# Tuning a minibinder against a DUF6884 domain

The target is a DUF6884 domain-containing protein from Flavobacteriales: MAKKVYVTYCSAEKSKETKDLPAIDRYESDRIDYVHALAKQDKARFMILSGKFGLLEPSTKIPYYDHLLKAFETNRLGKTVAKQLKQHKGISIVFHSHWIDKDMQVAPYIEVMTDACELAKIPFELMILDEEVSL

The starting design is a 74-residue minibinder: QIRFKGKNARKRILRSIEIAKEYGGKLLREVAYRVGKSVGVSPEKVEKYKKMSVEEIEKELYKLLEEHFPEELQ

A model of the two together, with the target as the first chain:
């Protein structure tokens, strides 16, 4: 039975601390904190998808950086993430994200995760954090 | 999970298509998967959307859109 790994994308808002910080402390995001807590509740492993560094453990120390993931970068980053994923046996990914009509800048992150899981032959599920809209 | 329903569903689907195409079209598979689930396409068929080419899935997505979310008449 595959072990679920909860993943969410990084944030533009970051601590300005000059020394390297654990990824979970570098990024300043209620979304990241929420998904981290959800992973703990469900006893799932948790990782953060960085537009610069690929998949990060929450404890991995990273420097301050300012990089917006662009569409032309997704192929290279997807291959990097696929190599990282292949180091884990028997996992599946649950990527937590907003839907693209709420924030179009998440689109390349979803593409990276989808491509990486396809290349690594790892089951992928996209979990949308947005409220269900009924009109 | 996202469900496309109500009077704004067509607009949300069209916006999602626009964004997916701006980023190269691969995300059209995910749009189609979620539209298909919303309108009751069988689980087996929606899973096949993930393997379709961008060109094929675009056609399927517009078919679903026009069948289930036609433009409102005045």

The site on the target includes a loop carrying Trp99, Ile100 and Asp101, a helical stretch from Met104 to Glu118, and a strand bearing Phe124, Leu126 and Ile128. The binder meets it mainly with its first two helices and the adjoining loops. Below, residues numbered up to 50 are the binder's, and higher numbers are the target's.

All structures and binding effects here are computed, not measured. Each variant is built on and compared with the baseline, the best design so far.

## 1. F4L

The binder's Phe4, in its opening loop, only grazes the target's Trp99. How does F4L affect affinity?

Prediction: Affinity decreases.

Leu4 makes no lasting contact, and Ile2 loses its packing on Trp99. The larger ring may help position this loop.

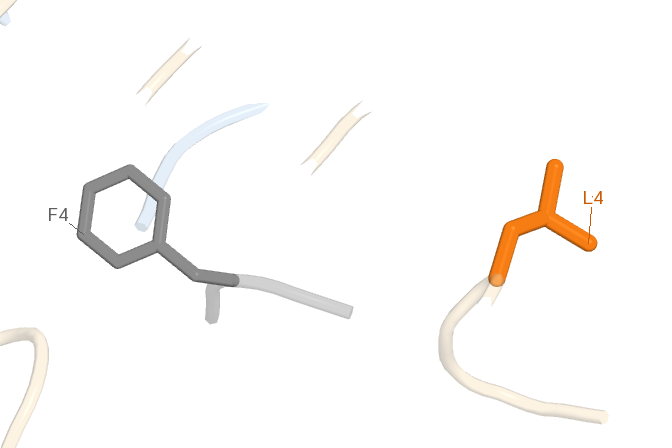
F4L, with the old binder overlaid on the new pose and no target residue near enough to draw; in close-ups, old side chains are gray, new ones orange and target residues blue. These views use one predicted model apiece and draw its polar contacts as dashes; the discussion ignores those that don't recur across predictions.

## 2. E30F and G36A

In helix 2, Glu30 rests against the target's Trp99 and Leu126, while Gly36 has no steady contact. Is binding preserved, improved or reduced after E30F and G36A?

Prediction: Reduced.

Phe30 adds Phe124 to its partners, and Ala36 stays off the target. But Ile2 leaves Trp99 and Ile128, and Arg34 loses its hydrogen bond to the Leu126 backbone. Either substitution could be responsible.

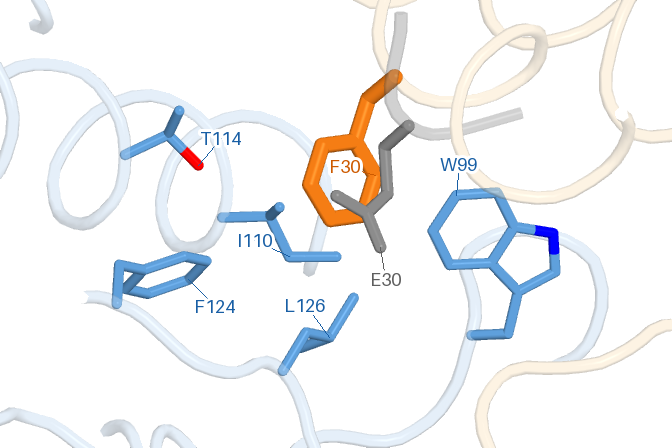
E30F beside the target's Trp99, Phe124 and Leu126.

## 3. F4I and S16K

Phe4 brushes the target's Trp99, and Ser16 in helix 1 hydrogen-bonds to it. Do F4I and S16K improve affinity?

Prediction: No, affinity drops sharply.

No reliable pose emerges. A long lysine may not fit where serine sits, though losing the Phe4 ring could also matter.

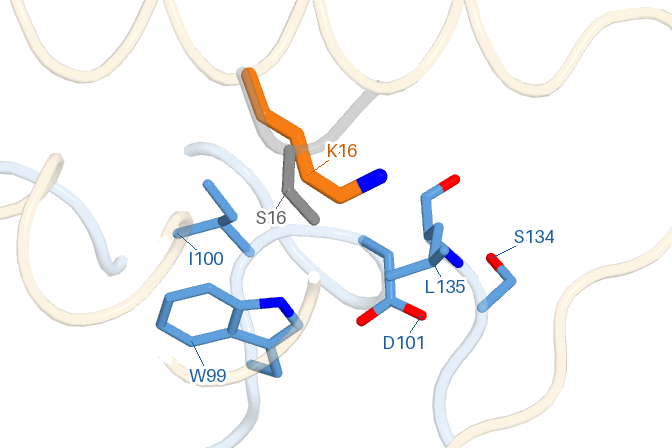
S16K near the target's Trp99, Ile100 and Asp101.

## 4. I19W

Ile19 in helix 1 lies against the target's Ile100 and Met104. Would I19W make a stronger or a weaker candidate?

Prediction: Much weaker, it seems.

The binder no longer settles into a convincing position. Tryptophan is hydrophobic too, but its rigid double ring is probably too large here.

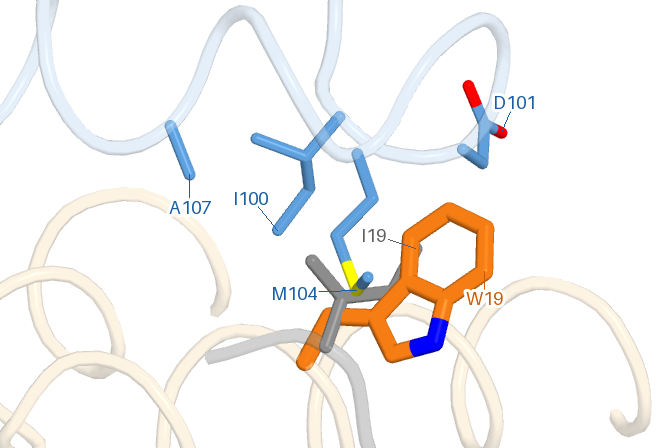
I19W with the target's Ile100, Asp101, Met104 and Ala107.

## 5. I2W

Ile2, in the opening loop, contacts the target's Trp99 and Ile128. Does the I2W variant gain or lose affinity?

Prediction: It gains affinity.

Trp2 keeps both partners, while Phe4 now packs against Trp99 and Ser16 against Ile100. The loop likely has room for a broad ring that covers more hydrophobic surface. I2W joins the baseline.

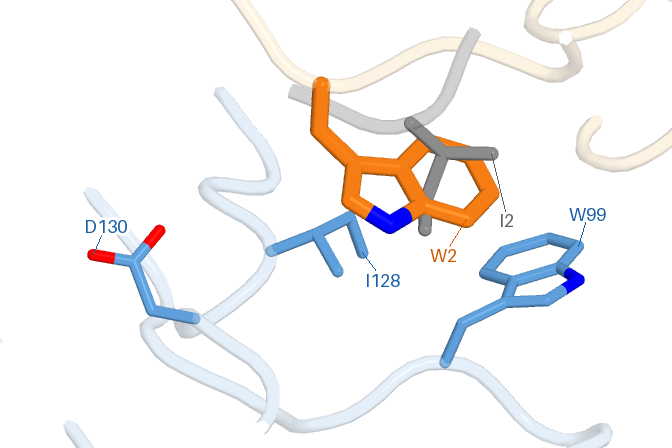
I2W next to the target's Trp99 and Ile128.

## 6. L27Q and R34E

In helix 2, Leu27 touches the target's Ala107, Ile110 and Glu111. Arg34 lies against Trp99 and Leu126 and hydrogen-bonds to the latter's backbone. What do L27Q and R34E do to affinity?

Prediction: Affinity decreases greatly.

Gln27 retains Ala107 and Ile110, and Glu34 keeps only Trp99. A polar amide on a hydrophobic patch and an added acid facing an acidic site are both plausible costs.

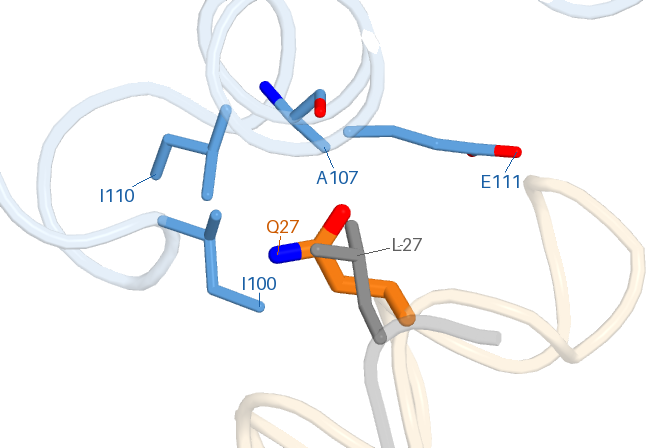
L27Q among the target's Ile100, Ala107, Ile110 and Glu111.

## 7. S16N

Ser16 hydrogen-bonds to the target's Trp99 and nestles against Trp99 and Ile100. Does S16N preserve, improve or reduce binding?

Prediction: Binding is greatly reduced.

Asn16 hydrogen-bonds to both Trp99 and Asp101, yet Trp2 and Phe4 lose their packing on Trp99. Even this modest growth may disturb the fit around the target's tryptophan.

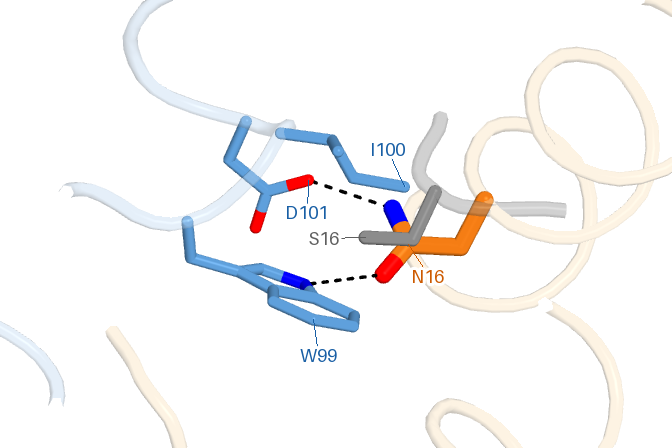
S16N facing the target's Trp99, Ile100 and Asp101.

## 8. E30F

Glu30 still sits on the target's Trp99 and Leu126. Does E30F, without G36A, improve affinity?

Prediction: No, affinity falls steeply.

Phe30 adds Thr114 and Phe124, but Trp2 trades Trp99 for Leu126, Ser16 leaves Ile100, and Arg34 loses its backbone hydrogen bond. As in variant 2, the ring seems to gain contacts at its neighbors' expense.

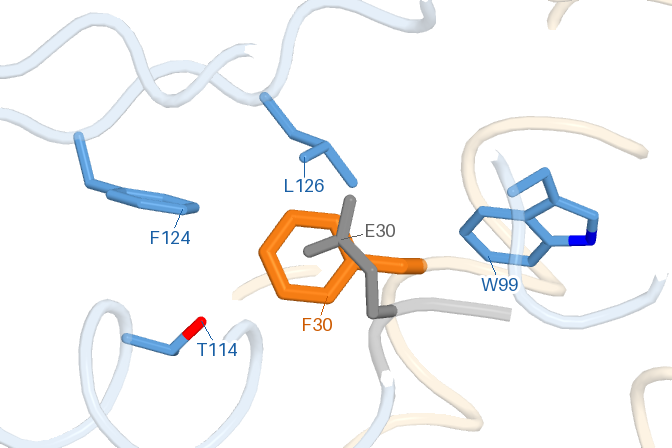
E30F with the target's Trp99, Thr114, Phe124 and Leu126.

## 9. R34K

Arg34 contacts the target's Trp99 and Leu126 and hydrogen-bonds to the Leu126 backbone. Is R34K a stronger or a weaker candidate?

Prediction: Neither; it seems equivalent.

Lys34 keeps the hydrogen bond and lies against Trp99 and Ile128, although Glu30 loses its packing. One long, flexible donor can apparently replace another. The baseline keeps Arg34.

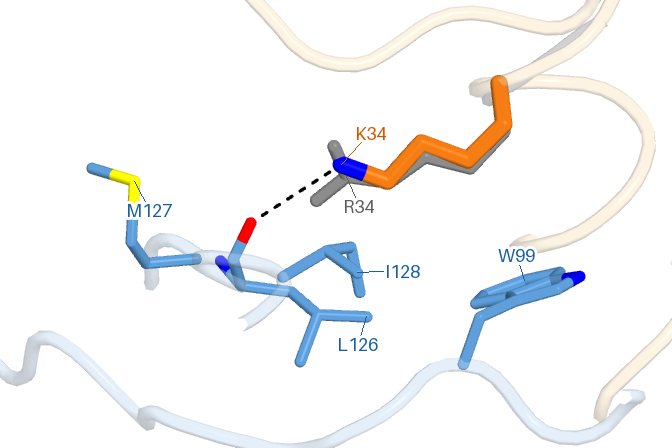
R34K beside the target's Trp99, Leu126 and Ile128.

## 10. K5E and R34Q

Lys5, in the opening loop, has no steady target contact, while Arg34 bridges the target's Trp99 and Leu126. Is affinity gained or lost with K5E and R34Q?

Prediction: It is gained.

Glu5 also stays off the target. Gln34 packs against Trp99 and Ile128 without the backbone hydrogen bond, so that bond looks dispensable. The contacts don't reveal which substitution helps, and both join the baseline.

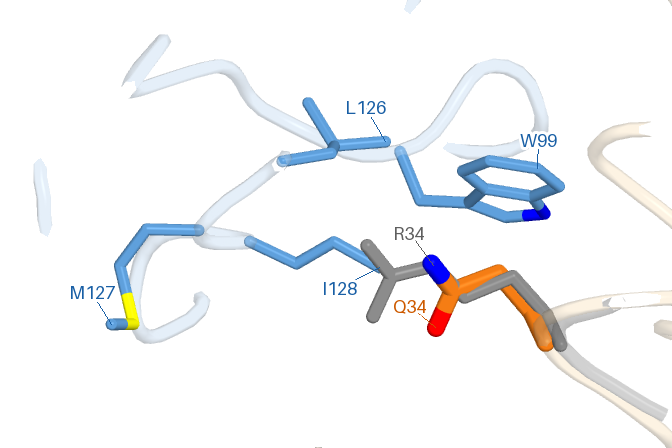
R34Q beside the target's Trp99, Leu126 and Ile128.

## 11. S16M and E22I

Ser16 fits against the target's Trp99 and Ile100, and Glu22, also in helix 1, skims Met104. How does affinity respond to S16M and E22I?

Prediction: It decreases sharply.

The complex has no dependable pose. Methionine fits the pattern of larger residues faring poorly at position 16, but Ile22 may share the blame.

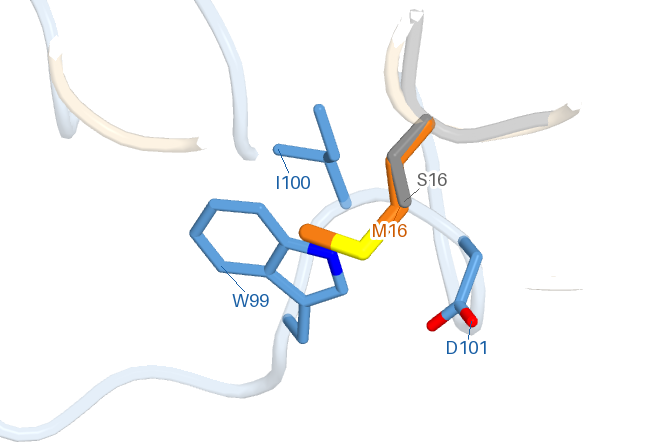
S16M, overlaid on the earlier design's pose, with the target's Trp99, Ile100 and Asp101.

## 12. R15F and K50R

Arg15 in helix 1 only brushes the target's Asp101 and Met104, as Lys50 in helix 3 does Phe124. Is binding preserved, improved or reduced with R15F and K50R?

Prediction: Preserved.

Phe15 settles against Asp101 and Arg50 against Phe124, while Tyr23 loses Met104. These peripheral contacts seem to add little overall, and the baseline stands.

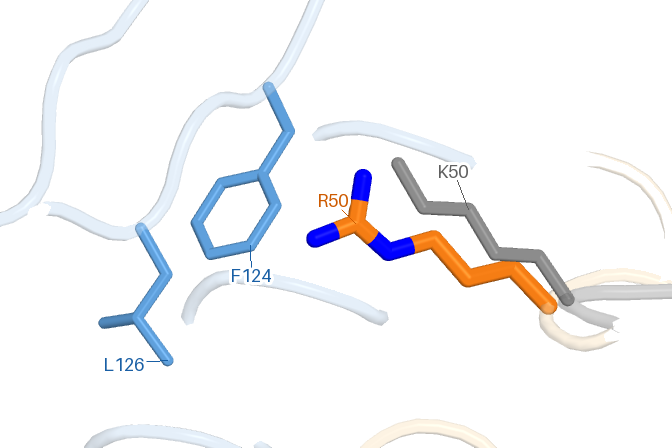
K50R near the target's Phe124 and Leu126.

## 13. S16N

Ser16 retains its hydrogen bond to the target's Trp99 and its packing on Trp99 and Ile100. Does S16N improve affinity now that the baseline carries Glu5 and Gln34?

Prediction: No, affinity drops a long way.

Asn16 again bonds to Trp99 and Asp101, and this time Phe4 and Gln34 come off Trp99. The extra hydrogen bond apparently cannot pay for the lost packing.

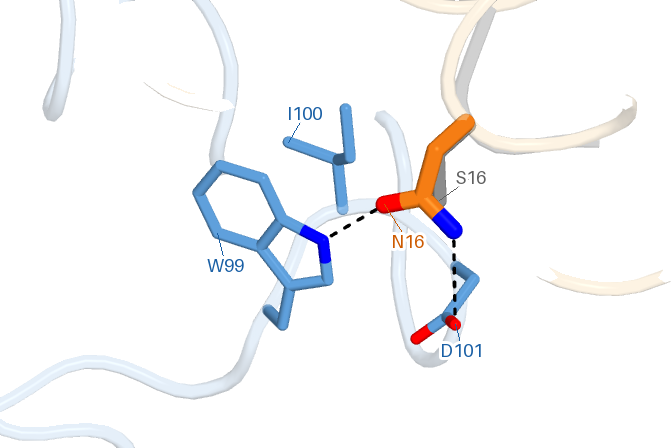
S16N against the target's Trp99, Ile100 and Asp101.

## 14. R12K and E22F

In helix 1, Arg12 forms salt bridges with the target's Asp101 and Glu131, and Glu22 grazes Met104. Would R12K with E22F be a stronger or a weaker candidate?

Prediction: Neither; it looks about the same.

Lys12 hardly reaches Asp101, while Phe22 packs against Met104. A loss and a gain may cancel, or both may be minor. Neither substitution is kept.

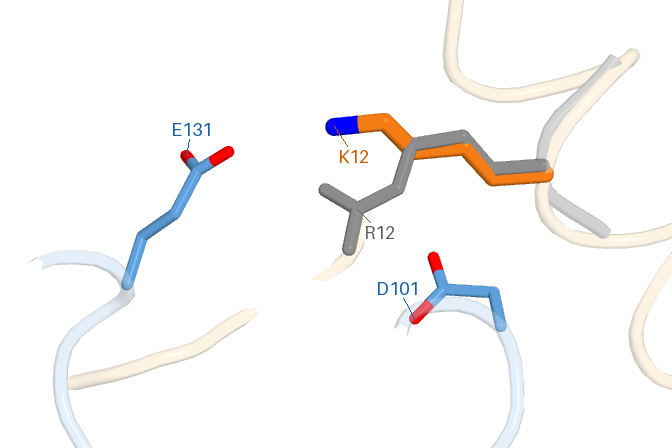
R12K with the target's Asp101 and Glu131.

## 15. V31I and K50E

Val31 in helix 2 sits on the target's Trp99, and Lys50 lightly touches Phe124. Does a variant with V31I and K50E gain or lose affinity?

Prediction: It loses a great deal.

Ile31 still contacts Trp99, Glu50 has no steady partner, and Tyr23 loses Met104. Such small shifts don't explain the drop, though crowding at Trp99 or repulsion from the target's acids could contribute.

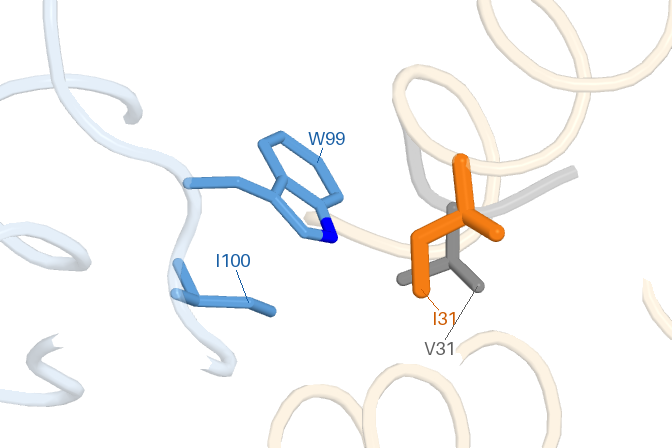
V31I next to the target's Trp99 and Ile100.

## 16. K26N and K50R

Lys26 in helix 2 lies along the target's Glu111 and forms a salt bridge with Asp115, while Lys50 grazes Phe124. What is the effect of K26N and K50R on affinity?

Prediction: Affinity increases.

Asn26 packs against Thr114 and hydrogen-bonds to Asp115 and Glu118. Tyr23 exchanges Met104 for Thr74 and Glu111, and the Gly24 backbone bonds to Glu111, though Arg12 loses Glu131 and Leu27 stops packing on Glu111. Arg50 still only skims Phe124.

The shorter Asn26 may let the preceding loop sit closer, but its effect is not isolated. Both substitutions join the baseline.

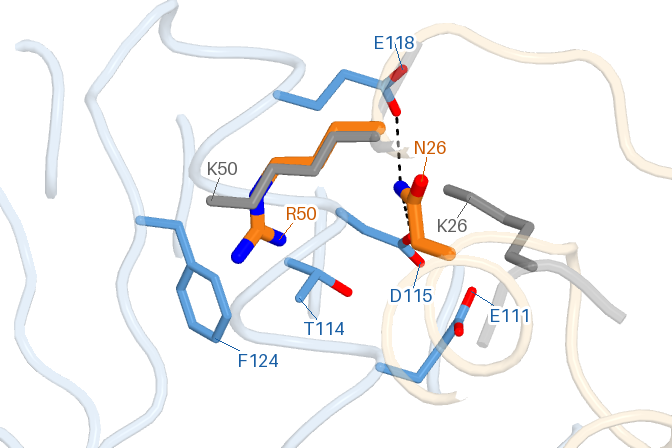
K26N and K50R, with the old binder overlaid on the new pose, near the target's Glu111, Thr114, Asp115, Glu118 and Phe124.

## 17. Q34Y

Gln34 rests on the target's Trp99 and Ile128. Is binding preserved, improved or reduced after Q34Y?

Prediction: Greatly reduced.

Tyr34 touches Trp99 and Leu126. New hydrogen bonds to Glu111 appear elsewhere, but Ser16 stops packing on Trp99 and Ile100, and Tyr23 leaves Thr74. The stiff ring probably shifts the binder out of its close fit.

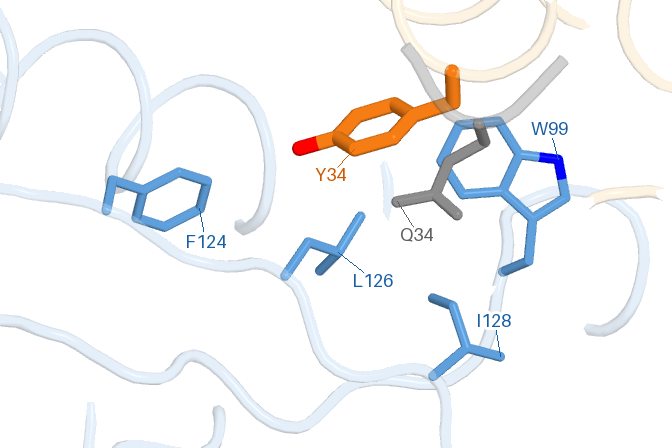
Q34Y with the target's Trp99, Phe124, Leu126 and Ile128.

## 18. F4W and R12M

Phe4 packs against the target's Trp99, and Arg12 forms a salt bridge with Asp101. Do F4W and R12M improve affinity?

Prediction: No, affinity drops.

Trp4 stays on Trp99 and hydrogen-bonds to Asp101, which Met12 touches but cannot pair with by charge. Ser16 loses its packing on Trp99, and Leu27 on Ile100. The added bulk, the missing charge or both could be at fault.

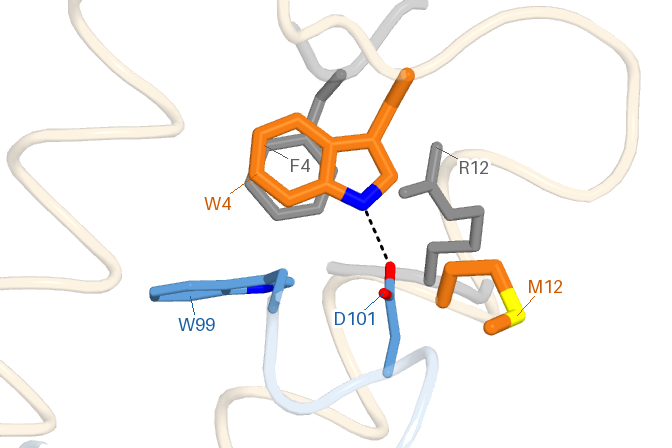
F4W and R12M beside the target's Trp99 and Asp101.

## What this target wants

The best design is variant 16, which carries I2W, K5E, K26N, R34Q and K50R: QWRFEGKNARKRILRSIEIAKEYGGNLLREVAYQVGKSVGVSPEKVEKYRKMSVEEIEKELYKLLEEHFPEELQ

It is predicted to bind far better than the starting design, with a confidently modelled interface.

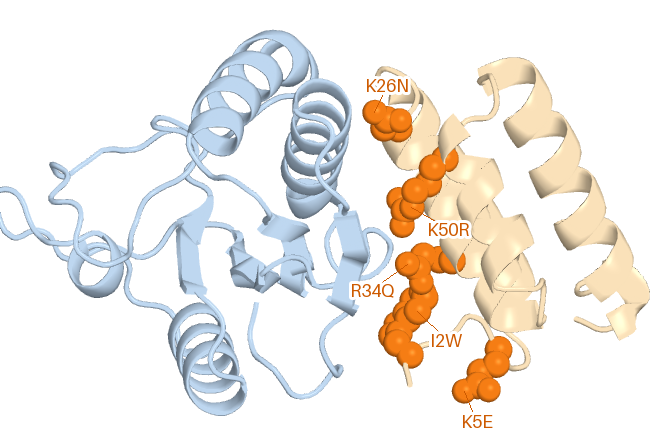
The final complex, with the target in pale blue, the binder in pale orange and side chains that differ from the start as orange spheres.

Above all, the predictions favor a close fit around the target's Trp99, supplied by the binder's Trp2, Phe4, Ser16, Glu30, Val31 and Gln34. Position 2 rewards a large aromatic, and no variant replacing Phe4 matches its baseline. Position 16 favors a small hydrogen-bonding serine, and position 34 a flexible polar side chain such as glutamine, lysine or arginine.

Along the rest of the site, the best model uses Ile19 and Leu27 to cover the target's hydrophobic Ile100, Met104, Ala107 and Ile110, with Tyr23 reaching Ala71, Thr74 and Pro108. The target's acids are met by donors: Arg12 for Asp101, the Gly24 and Leu27 backbones for Glu111, and Asn26 for Asp115 and Glu118.

The predictions argue against enlarging Ser16 and against aromatic rings at positions 19, 30 and 34. They also disfavor L27Q with R34E and V31I with K50E, though only as pairs. A new contact seems to be worth little here if it costs the packing around Trp99.